User: How does an antibody grip a surface where charged, flexible arginines sit among greasy leucines and exposed backbone? The site is on a pentapeptide repeat-containing protein from Actinomycetes.

Target: LLLKTSELARAKAPGRKKNPRGAALRGARLSGANLRGANLRGAYLIAADLSRADLRTADLIGADLRDANLRGADLRGAVFLTQPQLNAAHGDPKTHIPPPLTRPTHWT

Starting antibody Fv: VH: QVQLQQSGTELVMPGASVKMSCKASGYDITDYAMHWVKQRPGQGLEWIGSILKAFNIISHNEKFKGKATLTVDESSSTAYMQLSSLTSEDSAVYFCSRSDDGQNRLDYWGQGTSVTVSS VL: DIVLTQSPAILSVSPGERVSFSCRASQNIKNYLHWYQQRTNESPRLIIKYASTLLSGIPSRFSGSGSGTDFTLSINSVESEDIADYYCQQGNSNLLTFGGGTKLELK

Modelled complex:
């Protein structure tokens, strides 16, 4: 199944993780949102616009961040965030990443 | 079929609090954000805030932080908004409305709750 | 904050006339602009989503256009049932804003 990013945001993603709570956040428009400490466990954030969002201390265990826009987002202290999750997303030099994670090479 | 049924008219004293309800049917209230919108007599629509219970995401228009408290009771499929420290500026009709899939468009609306704050 | 400016505040028209409603955003909101109709003593009703897509059941005389910052709602032949207030609303972020509204009235 090959979809453009915007089409993927509106379609239920086939795949390895299904989250009964997550349909509400696919392609979600969360730019600049205050998500500090939010419970995003297992959330389907596929193609969500999280640009400039405050995600400090948010719980992202198992969240699907494929094609999510993290440009300018603040992920310091994010709980259980993994390198593969970051690698699947899009960020920029302003994205704040918690140690020990590293900035994916495809980010500009 | 999605329906949002709001609680009835409130007549309240200045300085008091009021808590109004919005009962959702036809869908799982925790999966969609519930929004609240204010409309003073003869005035336009003003967004108050929203709550997405499944992820405990609560957002407010800055003007209403500290004024409005948004909750959802999953077991009764009912959203609530409490307004505190009421003044005459709070006399208005308050609507609940549902957004779809995080897209922030308001596709279903309740009938509105009228609040009058006596002078 | 994303400010939406609607103009004019009031449109007074005769039945059958074409009318247009303007909504301008203070910043680029792509196509995340939605239009609502509110008749007297009723709840608002979503009539156009994503700037140009009519909701099911909305008459074809309604249309929407625009993207970015400049948006237009049009009714190509006004009917008496169209008398209402019209609001634009941006959903580009989770901090929603409405325009100030345009009242459509009959002469």
């Amino acid at each position: 199944l090959l979809l453009k990013t915007s089409e993927l945001a509106r379609a239920k993603a086939p795949g390895r993780k299904k989250n009964p709570r997550g349909a509400a956040l696919r392609g979600a428009r969360l730019s600049g949102a205050n998500l500090r400490g939010a419970n995003l466990r297992g959330a389907y954030l596929i193609a969500a616009d999280l640009s400039r969002a405050d995600l400090r201390t948010a719980d992202l265990i198992g969240a699907d961040l494929r094609d999510a826009n993290l440009r300018g987002a603040d992920l310091r202290g994010a709980v259980f965030l993994t390198q593969p999750q970051l690698n699947a997303a899009h960020g920029d030099p302003k994205t704040h990443i918690p140690p020990p994670l590293t900035r994916p090479t495809h980010w500009t | 079929q999605v329906q949002l049924q709001q609680s009835g008219t409130e007549l309240v004293m200045p300085g008091a609090s009021v808590k109004m309800s919005c009962k959702a049917s036809g869908y799982d209230i925790t999966d969609y954000a519930m929004h609240w919108v204010k409309q003073r007599p003869g005035q336009g629509l003003e967004w108050i805030g929203s709550i997405l219970k499944a992820f405990n995401i609560i957002s407010h228009n800055e003007k209403f932080k500290g004024k409005a408290t948004l909750t959802v009771d999953e077991s009764s499929s009912t959203a609530y908004m409490q307004l505190s420290s009421l003044t005459s500026e709070d006399s208005a009709v308050y609507f609940c409305s549902r957004s779809d899939d995080g897209q922030n468009r308001l596709d279903y609306w309740g009938q509105g709750t009228s609040v009058t704050v006596s002078s | 904050d994303i400010v939406l400016t609607q103009s004019p505040a009031i449109l007074s028209v005769s039945p059958g006339e074409r009318v247009s409603f303007s909504c301008r955003a203070s910043q680029n909101i792509k196509n995340y602009l939605h239009w609502y109709q509110q008749r007297t003593n009723e709840s608002p009703r979503l009539i156009i989503k994503y700037a140009s897509t009519l909701l099911s059941g909305i008459p074809s005389r309604f249309s929407g256009s625009g993207s970015g910052t400049d948006f237009t709602l049009s009714i190509n032949s006004v009917e008496s049932e169209d008398i209402a207030d019209y609001y634009c609303q941006q959903g580009n972020s989770n901090l929603l804003t409405f325009g100030g509204g345009t009242k459509l009235e009959l002469k």

Advisor: It has to cover nonpolar surface without leaving buried polar groups short of partners. All structures and binding effects here are computed, not measured. HC and LC mark the binder's heavy and light chains, and numbering runs sequentially along each chain rather than following an antibody scheme.

User: With the starting design as the running best, what do LC Y32L and LC S93Y do?

Advisor: The candidate ranks far lower. LC Y32, in CDR-L1, originally lies against target R29 and hydrogen-bonds to it, while LC S93, in CDR-L3, only grazes target R29 and S31. Leucine cannot make that hydrogen bond, but no reliable pose emerges, and this pair cannot separate the two effects.

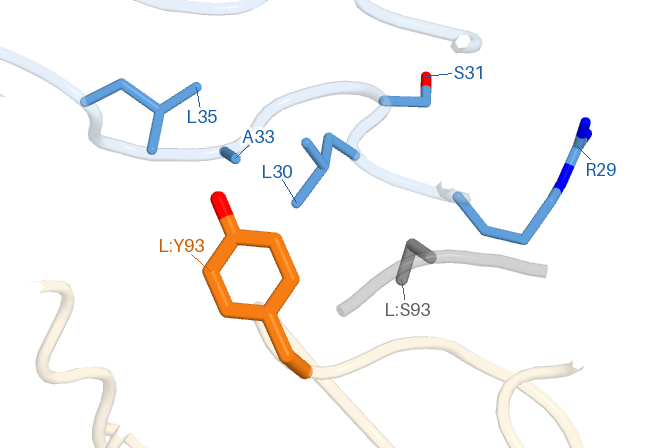
LC S93Y is overlaid on the earlier pose near target R29 and S31, with the old side chain gray, the new one orange and target residues blue. Each close-up shows one of several predicted models, with close polar atoms joined by dashes; the description keeps to bonds found in a majority of the models.

User: What about HC D101H with LC G91D?

Advisor: Predicted binding is greatly reduced. HC D101, in CDR-H3, starts out brushing target A23, A24 and R26, and LC G91 hardly reaches target R29. The candidate cannot be placed with confidence, and those faint contacts do not explain why.

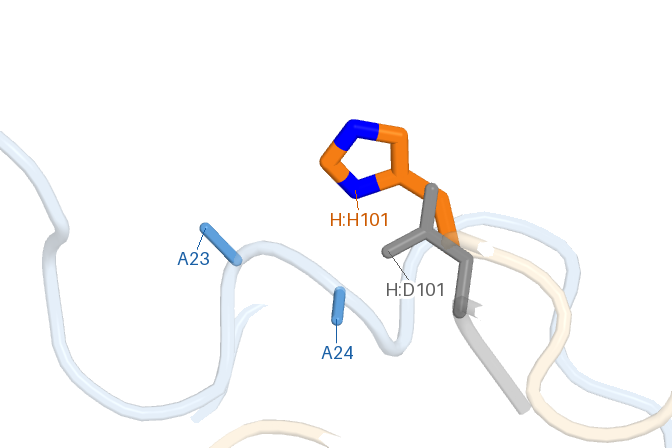
HC D101H appears beside target A23 and A24.

User: And HC I57E with LC Y32I?

Advisor: This pair is far inferior by the score. In the running best, HC I57 of CDR-H2 rests on target L35, and LC Y32 holds target R29. Putting a charge beside leucine or removing the tyrosine could each be costly, though without a dependable pose both remain inferences.

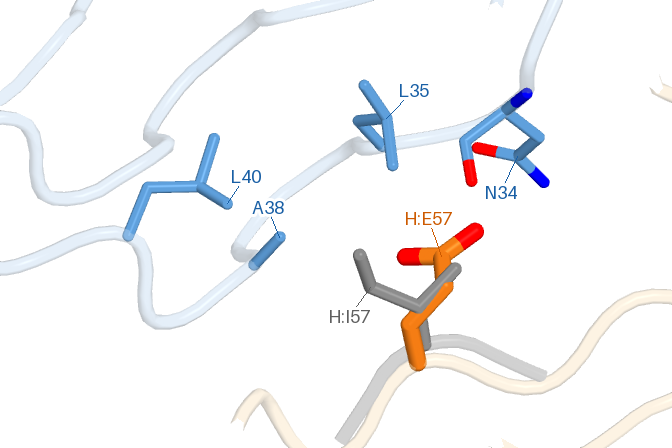
HC I57E is overlaid on the earlier pose near target L35, A38 and L40.

User: What does LC S93Y do alone?

Advisor: It ranks far lower, so the starting design stays. The serine's light touch on target R29 and S31 gives way to an uncertain pose. This substitution is therefore damaging even without LC Y32L, perhaps because the position cannot accommodate a bulky ring.

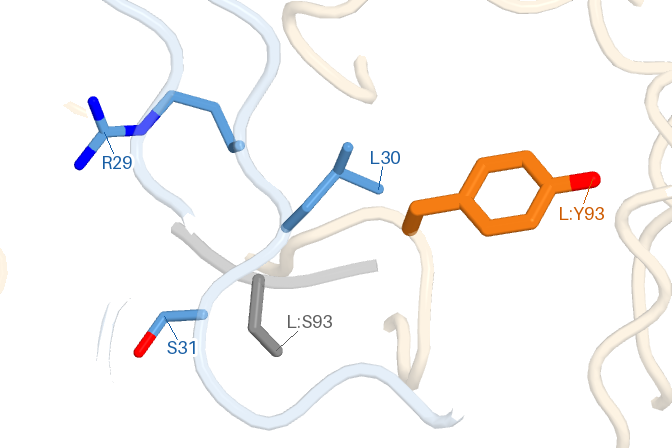
LC S93Y is shown with target R29, L30 and S31.

User: How do HC D100Y and HC N104W fare in CDR-H3?

Advisor: Predicted binding is improved, and both enter the running best. HC W104 keeps the asparagine's hydrogen bond to the target R29 backbone and adds packing against target L30. HC position 100 has no consistent contact before or after. The pose shifts, with LC N92 gaining a backbone hydrogen bond to target R29 and LC Y32 losing its hydrogen bond to that residue. Covering a leucine with an indole plausibly helps, but neither substitution is tested alone.

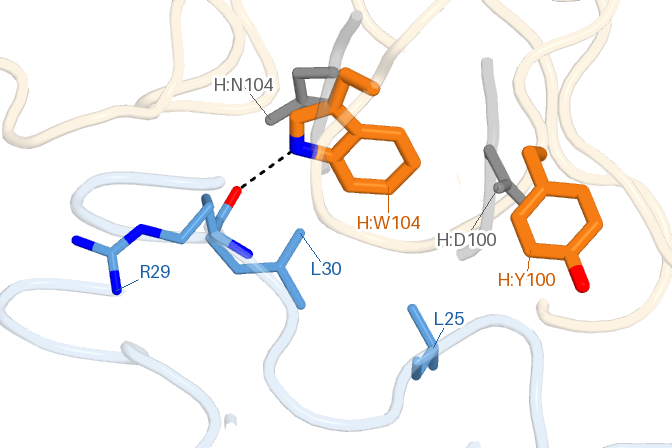
HC N104W and HC D100Y are shown with target L25, R29 and L30.

User: From there, what about HC F55L and LC N92I?

Advisor: The candidate is far inferior by the score. HC F55, in CDR-H2, nestles among target R21, L25, L40 and A43 and pairs its backbone with that of target N39. LC N92 hydrogen-bonds to target R29. Leucine may fill the patch less well, and isoleucine lacks a polar side chain, but there is no trustworthy new pose to check either idea.

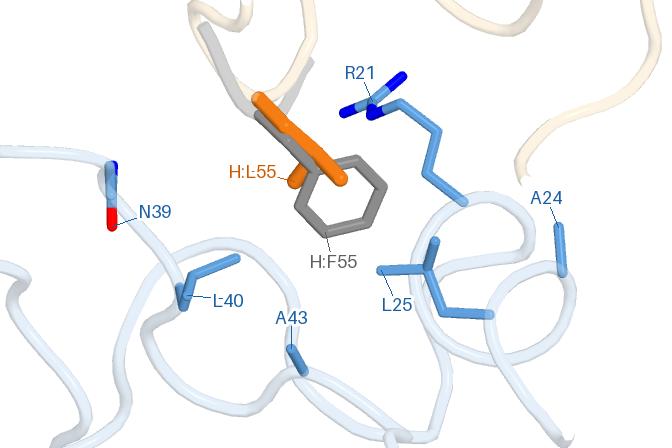
HC F55L appears among target R21, L25, L40 and A43.

User: What happens with LC S93T?

Advisor: It ranks higher and is carried forward. Like serine, threonine only skims target R29 and S31, so contacts do not explain the gain. Its branched side chain may steady the loop while remaining small and neutral.

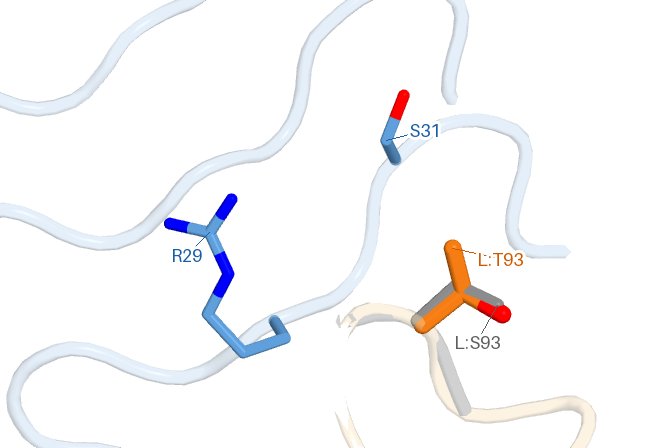
LC S93T is shown beside target R29 and S31.

User: How about HC D28S with LC N94R?

Advisor: Predicted binding is sharply reduced. HC D28, in CDR-H1, packs against target K17 and forms a salt bridge with it, and serine does neither. LC R94 retains the asparagine's backbone pairing with target R29 and contact with target L30, adding packing on target A33 and a hydrogen bond to the target G32 backbone. Elsewhere, HC I57 and HC W104 gain packing, but HC F55 loses its backbone bond to target N39. The lost bonds, or extra positive charge near an arginine-rich surface, may outweigh the additions.

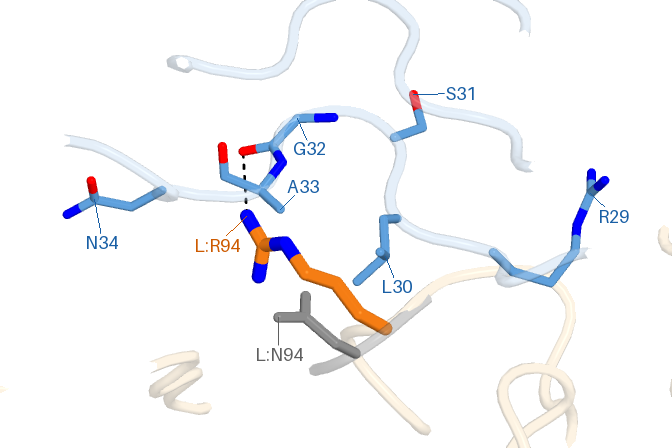
LC N94R appears with target R29, L30, G32 and A33.

User: And HC F55Y with LC T93D?

Advisor: That candidate ranks far lower. HC Y55 keeps most of the phenylalanine's contacts and adds packing on target N39, but hydrogen-bonds to the target R21 backbone instead of packing against that residue. LC D93 remains at the fringe of target R29 and S31. These modest changes do not explain so large a drop, and either substitution could be responsible.

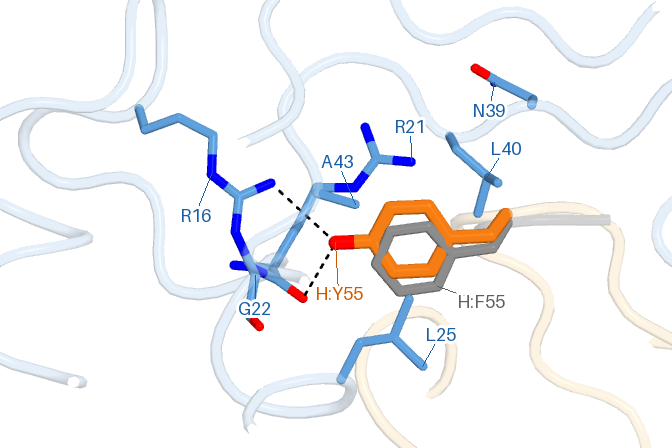
HC F55Y is shown among target R21, L25, N39 and L40.

User: What does HC F55W do by itself?

Advisor: It is inferior by the score. Tryptophan covers the same target residues and also reaches target G42, while HC D31 gains contact with target R21. However, the backbone pairing with target N39 disappears, as does the bond from HC Q103 to the target R26 backbone. The larger ring may push the loops out of alignment.

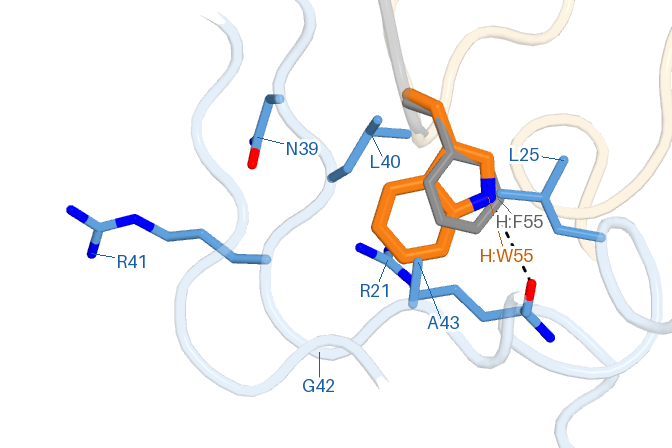
HC F55W appears with target L25, N39, L40 and G42.

User: What about HC F55D together with LC Y32R?

Advisor: Predicted binding is greatly reduced. HC F55 no longer supplies a ring for target L25 and L40, nor LC Y32 for target R29, and no convincing pose results. A carboxylate among leucines and an arginine facing another arginine are both plausible penalties.

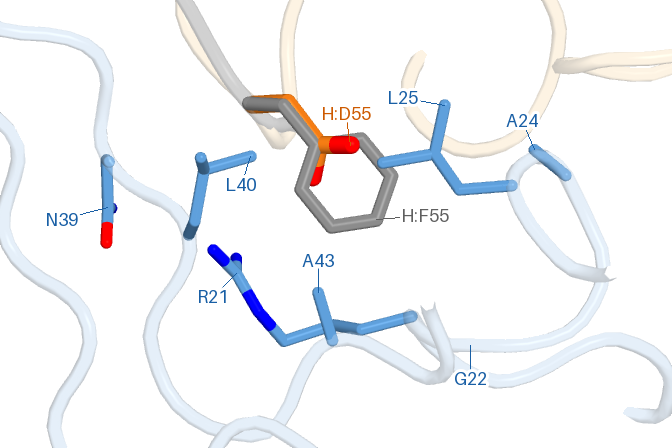
HC F55D is overlaid on the earlier pose near target R21, L25 and L40.

User: How do HC D31L and HC Y32F fare in CDR-H1?

Advisor: The candidate is superior by the score and becomes the running best. Where HC D31 only brushes target N19 and A24, HC L31 lies against target P20 and R21 and makes a backbone hydrogen bond to target R16. HC F32 trades the tyrosine's packing and hydrogen bond at target N19 for packing on target R16. HC Y100 now also engages that arginine, through packing and a backbone hydrogen bond. HC F55 gains packing on target N39 and loses target A43, and HC G102 loses its backbone bond to target A24. Enclosing target R16 may drive the gain, but the credit belongs to the pair.

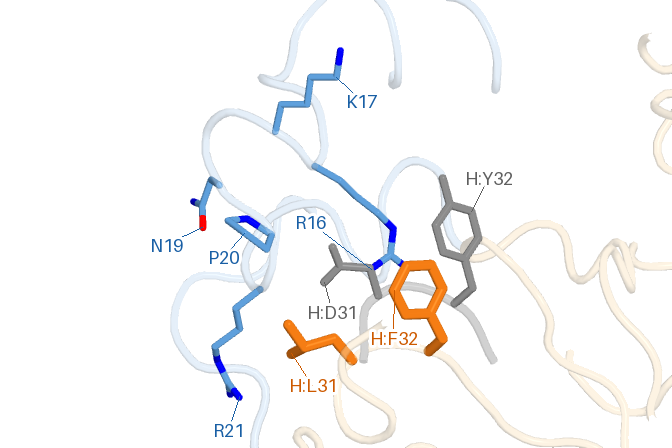
HC D31L and HC Y32F are shown with target R16, N19, P20 and R21.

User: What follows from HC F32H with HC I57F?

Advisor: It ranks lower. HC H32 loses the phenylalanine's hold on target R16, and the bonds from HC L31 and HC Y100 to that arginine go too, along with HC Y100's packing. HC F57 extends from target L35 to L30, while HC D101 and HC G102 pick up target A24. Those gains apparently fail to compensate for releasing target R16.

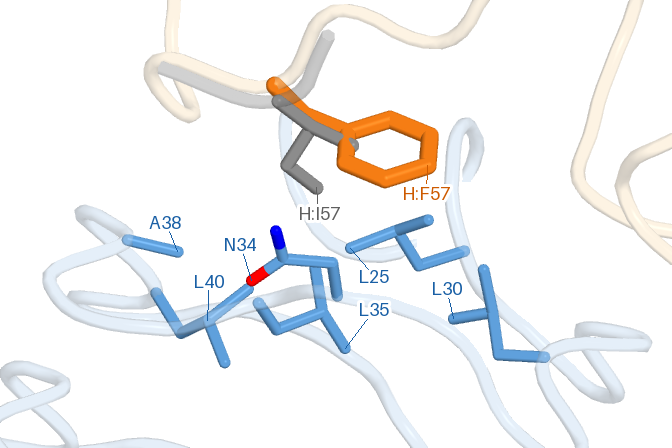
HC I57F appears among target L25, L30 and L35.

User: And HC A54D with LC Y50F?

Advisor: Predicted binding is essentially unchanged, so neither is kept. HC A54's backbone hydrogen bond to target R21 gives way to packing and a salt bridge, while HC F55 loses packing on target N39. In CDR-L2, LC F50 grazes target S6 as well as the tyrosine's neighbour, target R10. The salt bridge may merely repay the cost of stripping water from its charges.

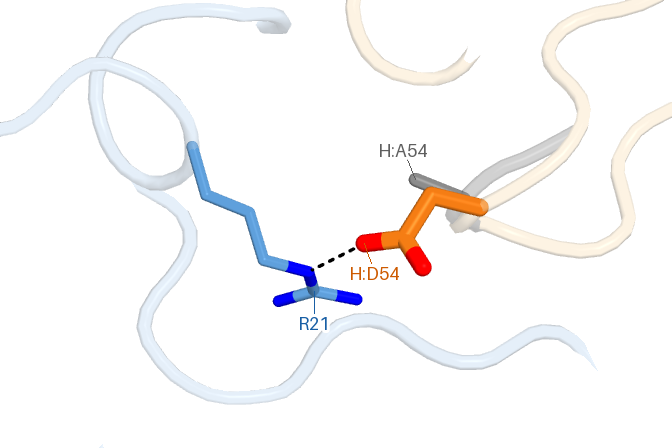
HC A54D is shown beside target R21.

User: What does LC T93K do?

Advisor: It is far inferior by the score. Threonine sits lightly against target R29 and S31, whereas lysine leaves the pose unresolved. Charge repulsion may contribute, but neutral tyrosine also fares badly here, which suggests that size matters.

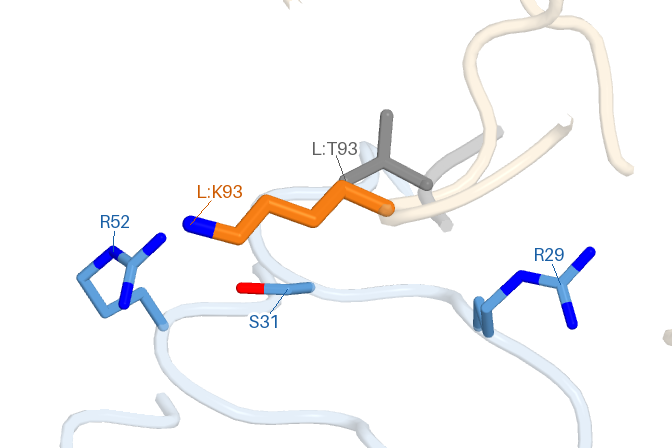
LC T93K appears with target R29, S31 and R52.

User: How about HC G102A with LC N94G?

Advisor: Predicted binding is steeply reduced. Both original residues pair their backbones with that of target R29, and LC N94 also leans on target L30. The candidate has no reliable pose. Adding a methyl may crowd CDR-H3, while introducing glycine may loosen CDR-L3.

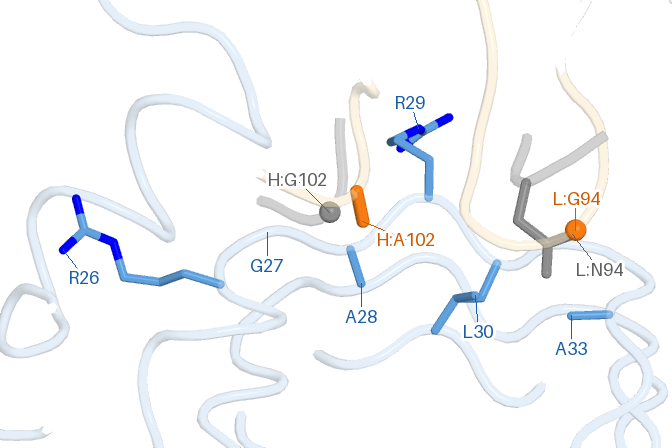
HC G102A and LC N94G are overlaid on the earlier pose near target R29 and L30.

User: Which design is best overall?

Advisor: The one carrying HC D31L, HC Y32F, HC D100Y, HC N104W and LC S93T. It ranks far higher than the start and has a confidently predicted interface.

Final design: VH: QVQLQQSGTELVMPGASVKMSCKASGYDITLFAMHWVKQRPGQGLEWIGSILKAFNIISHNEKFKGKATLTVDESSSTAYMQLSSLTSEDSAVYFCSRSYDGQWRLDYWGQGTSVTVSS VL: DIVLTQSPAILSVSPGERVSFSCRASQNIKNYLHWYQQRTNESPRLIIKYASTLLSGIPSRFSGSGSGTDFTLSINSVESEDIADYYCQQGNTNLLTFGGGTKLELK

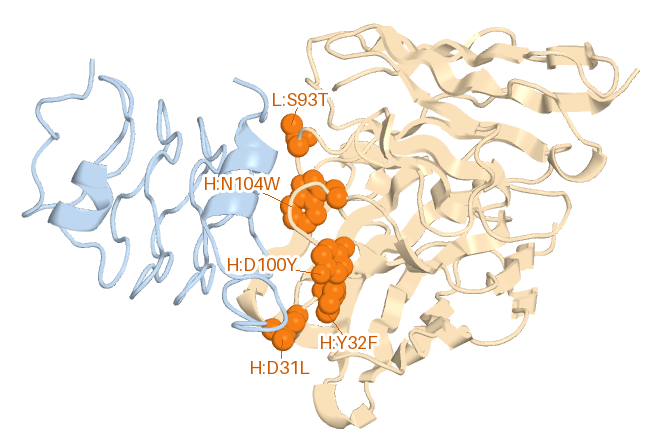
The whole final complex shows the target in pale blue and the binder in pale orange, with side chains that differ from the start as orange spheres.

User: What does this target want from a binder?

Advisor: The predictions favor nonpolar packing around a framework of backbone hydrogen bonds. HC L31, F32 and Y100 supply aliphatic and aromatic surface around target R16, P20 and R21. HC L52, F55, I57 and W104 cover the target's leucines, with phenylalanine preferred over tryptophan at HC position 55. HC N56 and Q103 offer polar partners to the target backbone. Target R29 is held by the backbones of HC G102 and LC N94, a hydrogen bond from LC N92 and the ring of LC Y32. Nearby, LC position 93 does best with small, neutral threonine.

The predictions disfavor large side chains at LC position 93. On weaker evidence from paired substitutions, they also disfavor charges on the leucine patch, releasing target R16 and disturbing the residues around target R29. Added contacts do not by themselves improve predicted binding, so each should be weighed against the contacts it displaces.